Reshaping a minibinder against a phosphoesterase

A glutamate near the C-terminus of this phosphoesterase is the landmark of the binding site. It lies on a strand lined with acidic and hydrophobic side chains, and the starting design, an 88-residue minibinder, lays its second helix along it. The binder's first strand pairs with another target strand nearby.

Target sequence: MKKILLLSDTHSHIDDVILKYVNLADQVWHAGDIGNLLVTDTLQKHKPLRAVFGNIDDAKARLEFPLHNRFMCEGVSVWITHIGGYPGKYSPNIIEELQQNTPQLFISGHSHILKVQFDKKLNLLHMNPGACGKSGFHNVRTMLRFVIDGDKIKDLEIIELGSK

Starting binder: MELLAEVELVNDKGKELRIEVYPNGNGRFSVYFRYDGVSGTLNDMDEEELEKFFEKIKEALEKNGEKWFLKIFESVYRLIKSLYRRFQ

A model of the two together, with the target as the first chain:
């Protein structure tokens, strides 16, 4: 089984509270809007990292990380992309591929709104961890953590990080 | 009213859990809750009202053996409770 820390929208911010949760996980997944690459460099020093770039990320980040990250975590197929939308309102440039090659777990960021939604039509679980950085319009900092055990996703927990 | 957090899950028995959290801007919150076809909206709750609501739902989830939903529900409760302290 694998313990996953899912975070997004760091906007150049990393701190000891985030790193506490990183050290408890087996892998860290970043859903984009990294900001300064010190964020991902720091995360990678502590744990295996999967990341994508977001709309604020510069050319250096876009060279290091993909727009779409699709992979297997044990028996779970995963697709991370920053501007993906959510059940009932997927991004227009995503929906066709999502229908044709449906992952079990579809992860986005961008909105800074925490969401965990099962899509009954596509039979997938969607997650958005919200924003964990101190920048942006949203006043609440969050992350998600969960366990992947074979083909099952379990022990899902919302982590609240305090105010900006 | 702006959505703060939304959870919508289905367990391995096909039962649904849905929770929507809305801040009201004055240190109070509104929550929409649905579990297994039973739903309700609790508007403009203070911290004491939220605690009473949480205890009732926690007991119901425990009685039905909903360990996974209970863990998620407790995470939502902790999120809301931490936010009351900010609006004091």
């Amino acid at each position: 089984m694998k313990k996953i820390l899912l975070l997004s929208d760091t906007h150049s911010h990393i701190d000891d509270v985030i790193l506490k949760y990183v050290n408890l996980a087996d892998q860290v997944w970043h859903a984009g809007d990294i900001g300064n690459l010190l964020v991902t460099d720091t995360l990678q020093k502590h744990k295996p990292l999967r990341a994508v770039f977001g709309n604020i990320d510069d050319a250096k980040a876009r060279l290091e990380f993909p727009l779409h990250n699709r992979f297997m975590c044990e028996g779970v197929s995963v697709w991370i992309t920053h501007i993906g939308g959510y059940p009932g309102k997927y991004s227009p440039n995503i929906i066709e591929e999502l229908q044709q090659n449906t992952p079990q777990l579809f992860i986005s960021g961008h909105s800074h709104i925490l969401k965990v939604q099962f899509d009954k039509k596509l039979n997938l679980l969607h997650m958005n961890p919200g924003a964990c950085g101190k920048s942006g319009f949203h006043n609440v900092r969050t992350m998600l953590r969960f366990v992947i055990d074979g083909d099952k996703i379990k022990d899902l927990e919302i982590i609240e990080l305090g105010s900006k | 009213m702006e959505l703060l957090a939304e959870v919508e899950l289905v367990n391995d028995k096909g039962k649904e859990l849905r929770i929507e959290v809305y801040p009201n801007g004055n240190g109070r919150f509104s929550v929409y809750f649905r579990y297994d076809g039973v739903s309700g909206t609790l508007n403009d709750m203070d911290e004491e009202e939220l605690e009473k609501f949480f205890e009732k739902i926690k007991e119901a989830l425990e009685k039905n053996g909903e360990k996974w939903f209970l863990k998620i529900f407790e995470s939502v409760y902790r999120l809301i409770k931490s936010l009351y302290r900010r609006f004091q």

The structures and binding effects described here are a model's predictions, and none has been measured. Each mutant is made from the running best, initially the starting design, and compared with it. Every residue mentioned with a number above 100 belongs to the target, and the rest belong to the binder.

1. S75->N changes a helix serine that rests against the target's E157 and I158 and hydrogen-bonds to the I158 backbone. Against the running best, predicted binding is weaker, and the serine stays. The mutant cannot be placed reliably on the target, so its contacts are unknown. The helix comes close to the target backbone here, and a small hydroxyl probably fits where a longer amide does not.

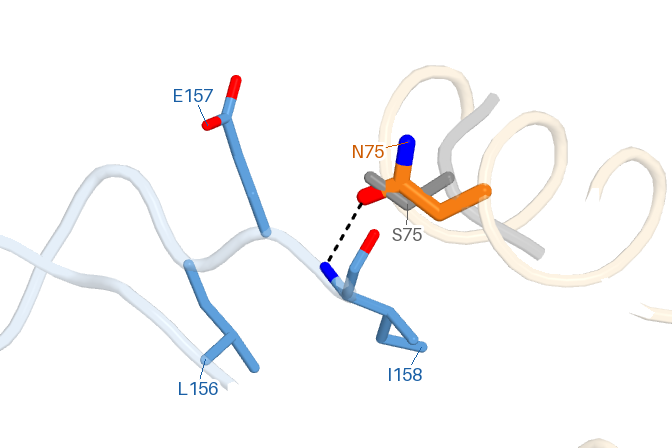
S75->N beside target L156, E157 and I158, with the old side chain in gray, the new one in orange and target residues in blue. Here and below, any dashes link polar atoms that lie close in one sampled model; the text goes by what most predictions agree on, which may be fewer bonds.

2. K71->R replaces a helix lysine that leans on the target's D155 and forms a salt bridge with it. The mutant's modelled binding parallels the running best, and lysine is retained. Arginine makes the same contacts, so either long, positive side chain seems to serve this aspartate.

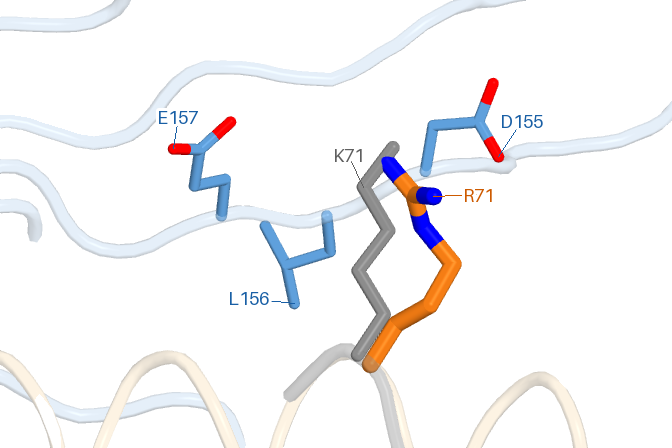
K71->R with target D155, L156 and E157.

3. R78->N removes the helix arginine that pairs with the target's E157. The prediction suggests essentially unchanged binding, and the replacement is not adopted. Asparagine makes no lasting contact with the target. The lost salt bridge apparently contributes little, perhaps because water solvates both charges about as well as they satisfy each other.

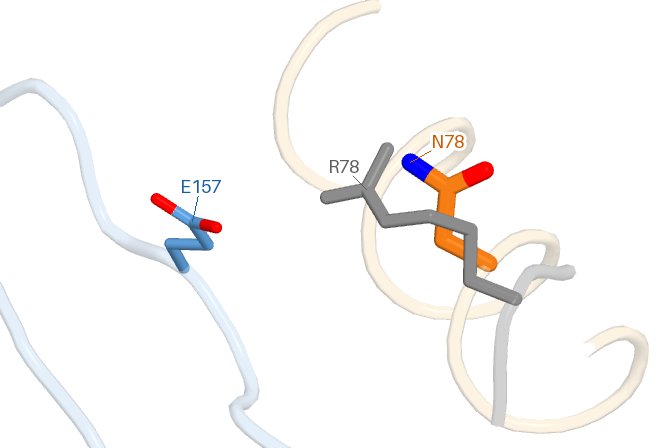
R78->N with target E157.

4. E6->K/E8->Y alters the pairing strand. E6 makes backbone hydrogen bonds with target L114 and V116 and a salt bridge with K115, while E8 bonds to the V116 and F118 backbone and touches Q117. In predicted binding, this is a large step backward from the running best, and both glutamates stay. No trustworthy complex emerges. A lysine facing K115 would turn attraction into repulsion, but the bulky tyrosine arrives with it and could share the blame.

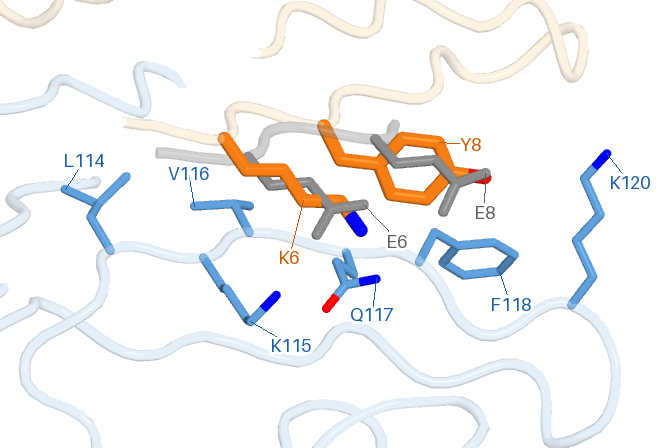
E6->K/E8->Y laid onto the earlier design's pose, with target L114 through F118 and K120.

5. R86->D reverses the charge of a residue near the helix end that forms a salt bridge with target E160 and touches G162 and S163. It yields a binder predicted to be looser, and is dropped. The aspartate hydrogen-bonds to S163, while binder R78 switches from E157 to E160 and binder K71 loses its bridge to D155. Adding negative charge along this acidic stretch seems to unsettle the helix's pairings, at a cost the new contacts do not repay.

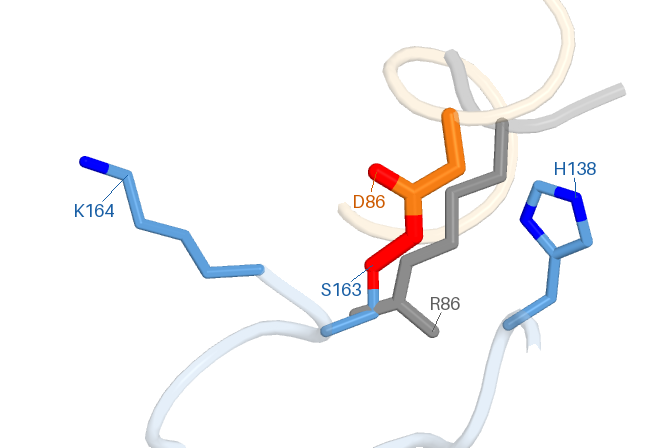
R86->D with the old binder laid onto the new pose, showing target H138, S163 and K164.

6. L4->I/L9->Y changes two strand leucines, which contact target V140 and V116 respectively. Compared with the running best, the pair is expected to bind more weakly, so neither is kept. The model cannot settle on a binding mode. Tyrosine may be too large beside V116, or isoleucine's branching may suit V140 poorly; this mutant cannot separate the two.

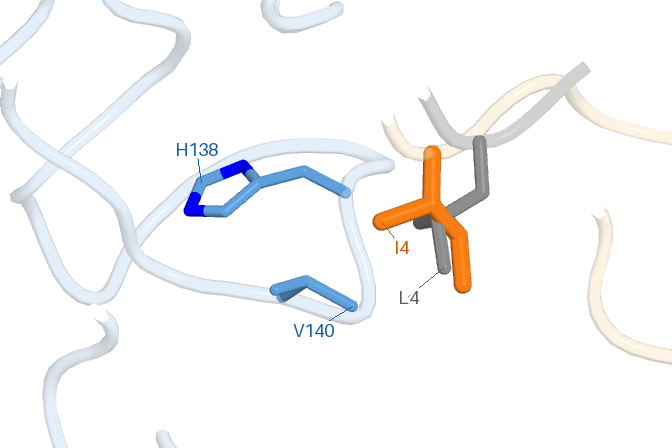
L4->I with target H138 and V140.

7. V10->P replaces a strand valine that touches target F118 and K120. The mutant's predicted binding outperforms the running best, and it takes over that role. Proline keeps only the F118 contact. Elsewhere, binder W68 now meets K154 and L156, while I72 loses touch with L156. Proline rings often sit well against aromatic ones, and its rigidity may help fix the end of the paired strand, though the contacts do not establish the cause.

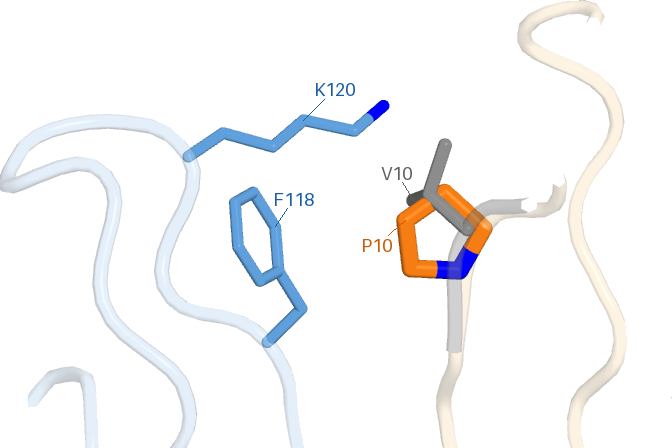
V10->P with target F118 and K120.

8. E8->D/K52->A/W68->E/K71->R spans the binder. E8 pairs with the target's V116 and F118 backbone and hydrogen-bonds to Q117, and K52, in the first helix, has no regular target contact. W68 lies against K154 and L156, and K71 bridges to D155. Modelling suggests better binding, and all four replacements are carried forward. D8 preserves the strand pairing and touches Q117, A52 stays clear of the target, and R71 keeps the bridge. E68 contacts K154 and hydrogen-bonds to the D155 backbone, despite the like charge of that side chain. Binder I72 now contacts both L156 and I158. A better-seated helix is a plausible explanation, but no single replacement can be credited.

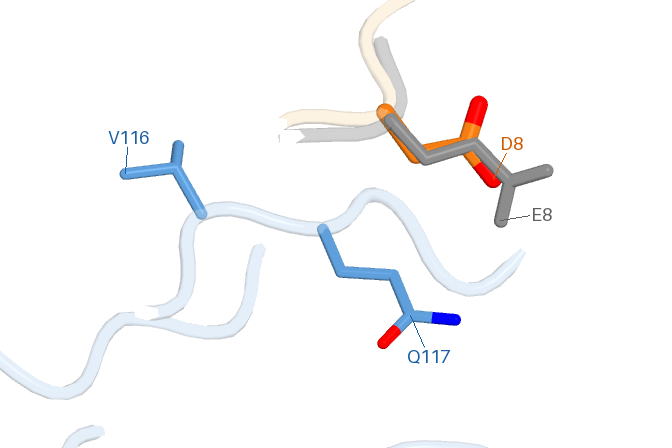
E8->D with target V116 and Q117.

9. L79->Q swaps a helix leucine that touches target V140 and E160 for a polar residue of similar size. For predicted binding, this is a major step backward, and leucine remains. The mutant has no dependable docked position. The likely trouble is an amide placed where the helix needs a nonpolar surface to meet the target.

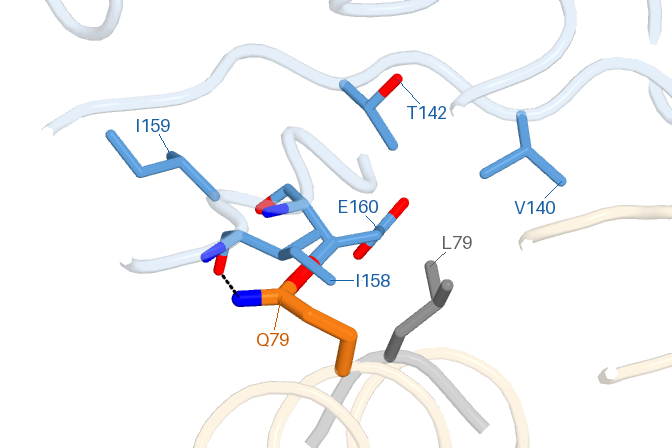
L79->Q with target V140, T142, I158, I159 and E160.

10. I72->K replaces the helix isoleucine that sits against target L156 and I158. The resulting binder is predicted to be far looser and is discarded. Its placement is too uncertain to read contacts from. Although D155 and E157 are near in sequence, this position faces their hydrophobic neighbors, where a lysine would presumably have to bury its charge.

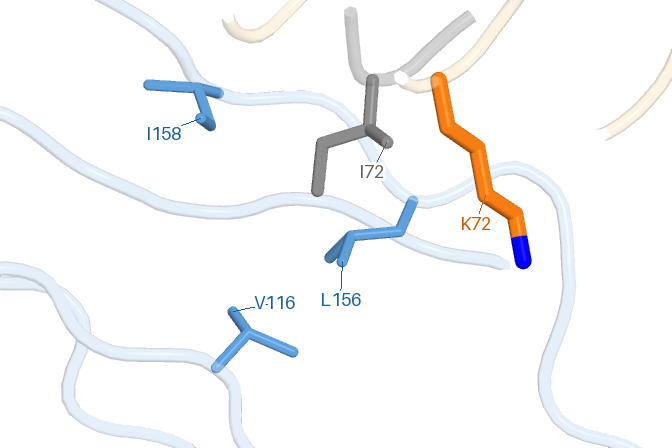
I72->K with target V116, L156 and I158.

11. A5->V enlarges a strand alanine in contact with target L114. Computed binding is stronger than for the running best, and the valine is carried forward. It touches the same leucine and gains no new partner. Its extra methyl groups probably fill the space more fully, and a beta-branched residue also favors the strand conformation.

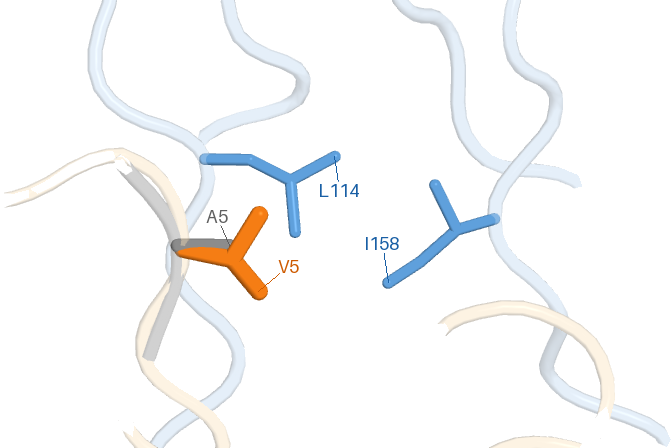
A5->V with target L114 and I158.

12. R71->K/L79->F changes two helix residues. R71 touches target D155 and L156 and bridges to the aspartate, while L79 at this stage contacts E160. The mutant is predicted to underperform the running best and is set aside. K71 keeps the bridge, and F79 reaches V140, T142, I158 and E160, but binder S75 loses its packing against I158 and E68 loses K154. The ring may be wedging the helix out of place. Since lysine and arginine were interchangeable earlier, phenylalanine is the likelier cause, though it is not tested alone.

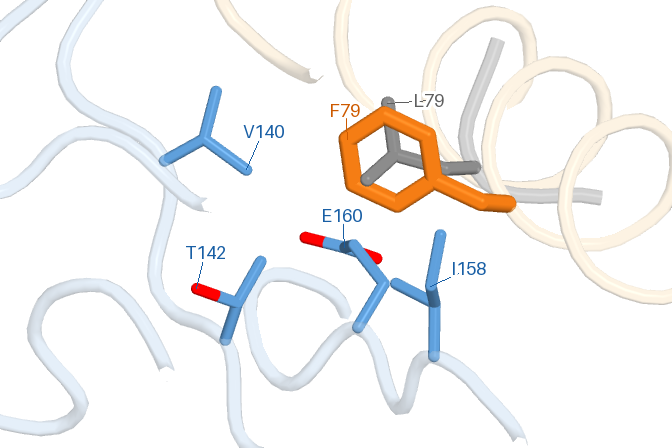
L79->F with target V140, T142, I158 and E160.

13. L9->K/L83->I replaces the strand leucine against target V116 and the helix leucine against V140. The model suggests much poorer binding, and both leucines stay. I83 still meets V140, but K9 only grazes V116, F118, L125 and L156, and binder E68 loses its contacts with K154 and D155. A charge in that hydrophobic cluster is the obvious suspect, although the isoleucine may contribute.

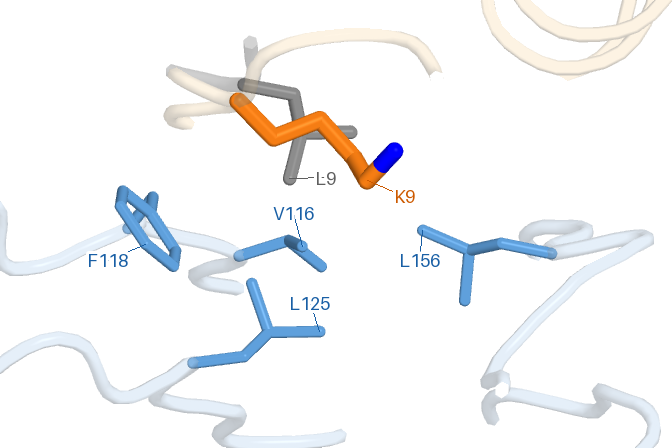
L9->K with target V116, F118, L125 and L156.

14. P23->R/F87->M changes a proline on the second strand and a phenylalanine at the end of the second helix, neither in regular contact with the target. In predicted binding, the pair improves on the running best, and both are kept. R23 hydrogen-bonds to the backbone of target H138, while M87 remains off the interface. Arginine's reach to this loop could explain the gain, but either replacement might also act through the binder's own fold.

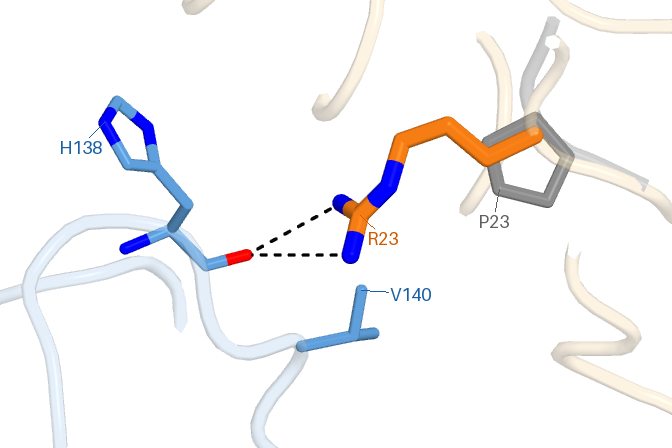
P23->R with target H138 and V140.

15. L83->F puts an aromatic ring in place of the helix leucine touching target V140. This yields a looser binder in the prediction and is not retained. Phenylalanine still contacts V140, and binder R71 picks up E157. The contacts do not explain the loss, though leucine's smaller shape may simply fit better.

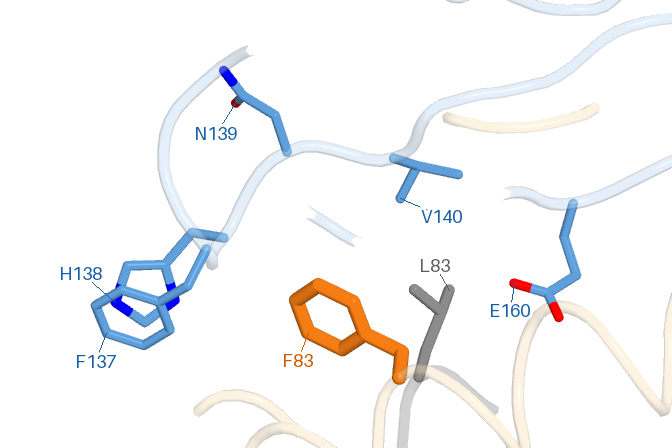
L83->F with target F137, H138, N139, V140 and E160.

16. L83->E makes that same leucine, against target V140, acidic. Relative to the running best, modelled binding is weaker, so L83 stays. The glutamate still touches V140 but lies close to the target's E160, and binder R86 loses its salt bridge to that residue. Repulsion and a poorer hydrophobic match probably both count against it.

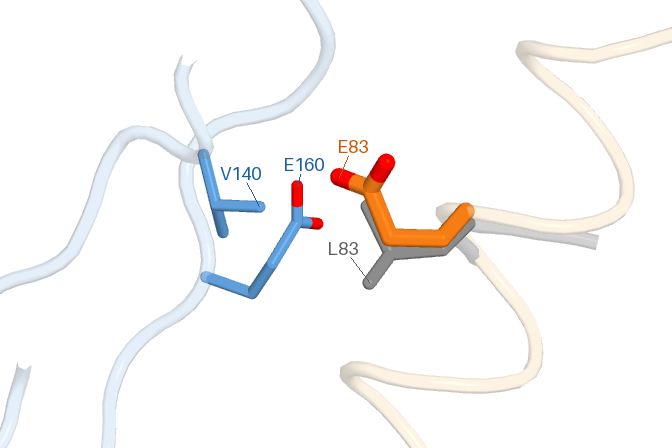
L83->E with target V140 and E160.

17. L9->I exchanges the strand leucine contacting target V116 for its isomer. Predicted binding is on a par with the running best, which keeps its leucine. Isoleucine makes the same contact. Together with the tyrosine and lysine mutants, both of which carried a second replacement, this suggests a preference for a medium aliphatic side chain.

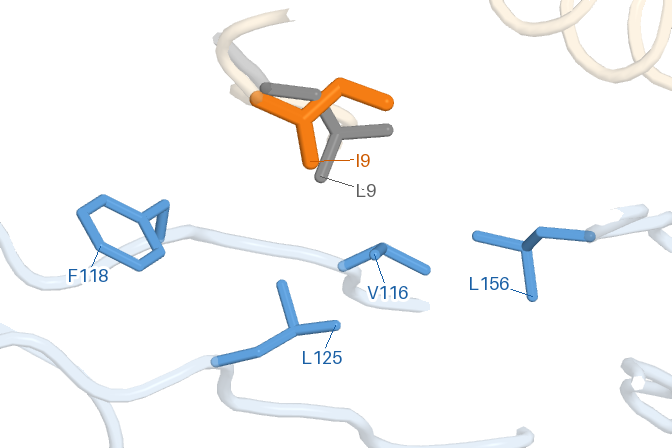
L9->I with target V116, F118, L125 and L156.

18. E6->V/R23->K/R71->N/L83->E touches several parts of the interface. E6 pairs with the target's L114 and V116 backbone and bridges to K115, R23 bonds to the H138 backbone, R71 bridges to D155, and L83 contacts V140. The computed result is much poorer binding, and none is adopted. V6 keeps the backbone pairing and touches K115 and Q117, but cannot form a salt bridge. K23 only brushes N139, and N71 makes no lasting contact. E83 again sits near E160, with the R86 bridge lost. That replacement was unfavorable alone, and the other lost polar contacts plausibly deepen the drop, in unknown shares.

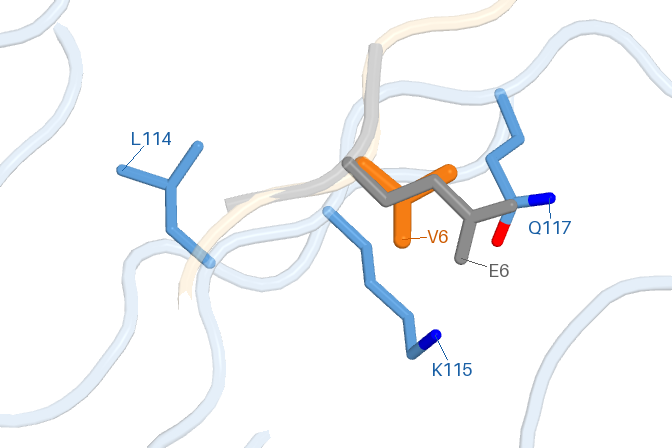
E6->V with target L114, K115 and Q117.

The best design overall is mutant 14, which differs from the start by A5->V/E8->D/V10->P/P23->R/K52->A/W68->E/K71->R/F87->M. It is predicted to bind far better than the starting design, and its interface is modelled with confidence.

Final binder: MELLVEVDLPNDKGKELRIEVYRNGNGRFSVYFRYDGVSGTLNDMDEEELEAFFEKIKEALEKNGEKEFLRIFESVYRLIKSLYRRMQ

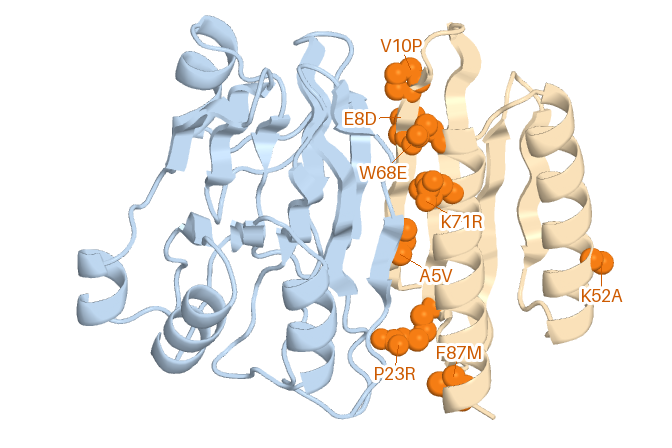
The final complex, with the target in pale blue, the binder in pale orange and side chains that differ from the start as orange spheres.

The predictions favor a binder that pairs with the target's L114 to F118 strand through the backbone of positions 4, 6 and 8. Along that strand they favor valine at 5 against L114, leucine or isoleucine at 9 against V116, and proline at 10 against F118. An acid at 6 complements K115, and an arginine at 23 can reach the H138 backbone, though neither is tested alone.

On the helix, the predictions favor hydrophobic side chains of moderate size: isoleucine at 72 for L156 and I158, and leucines at 79 and 83 near V140 and E160. Position 75 does best as a small serine bonding to the I158 backbone. Arginine at 86 suits E160, and lysine or arginine at 71 suits D155, whereas the bridge from 78 to E157 appears dispensable. The replacements to avoid are charged or polar groups at the hydrophobic positions, aromatic rings in place of the interface leucines, and acids near the target's E160.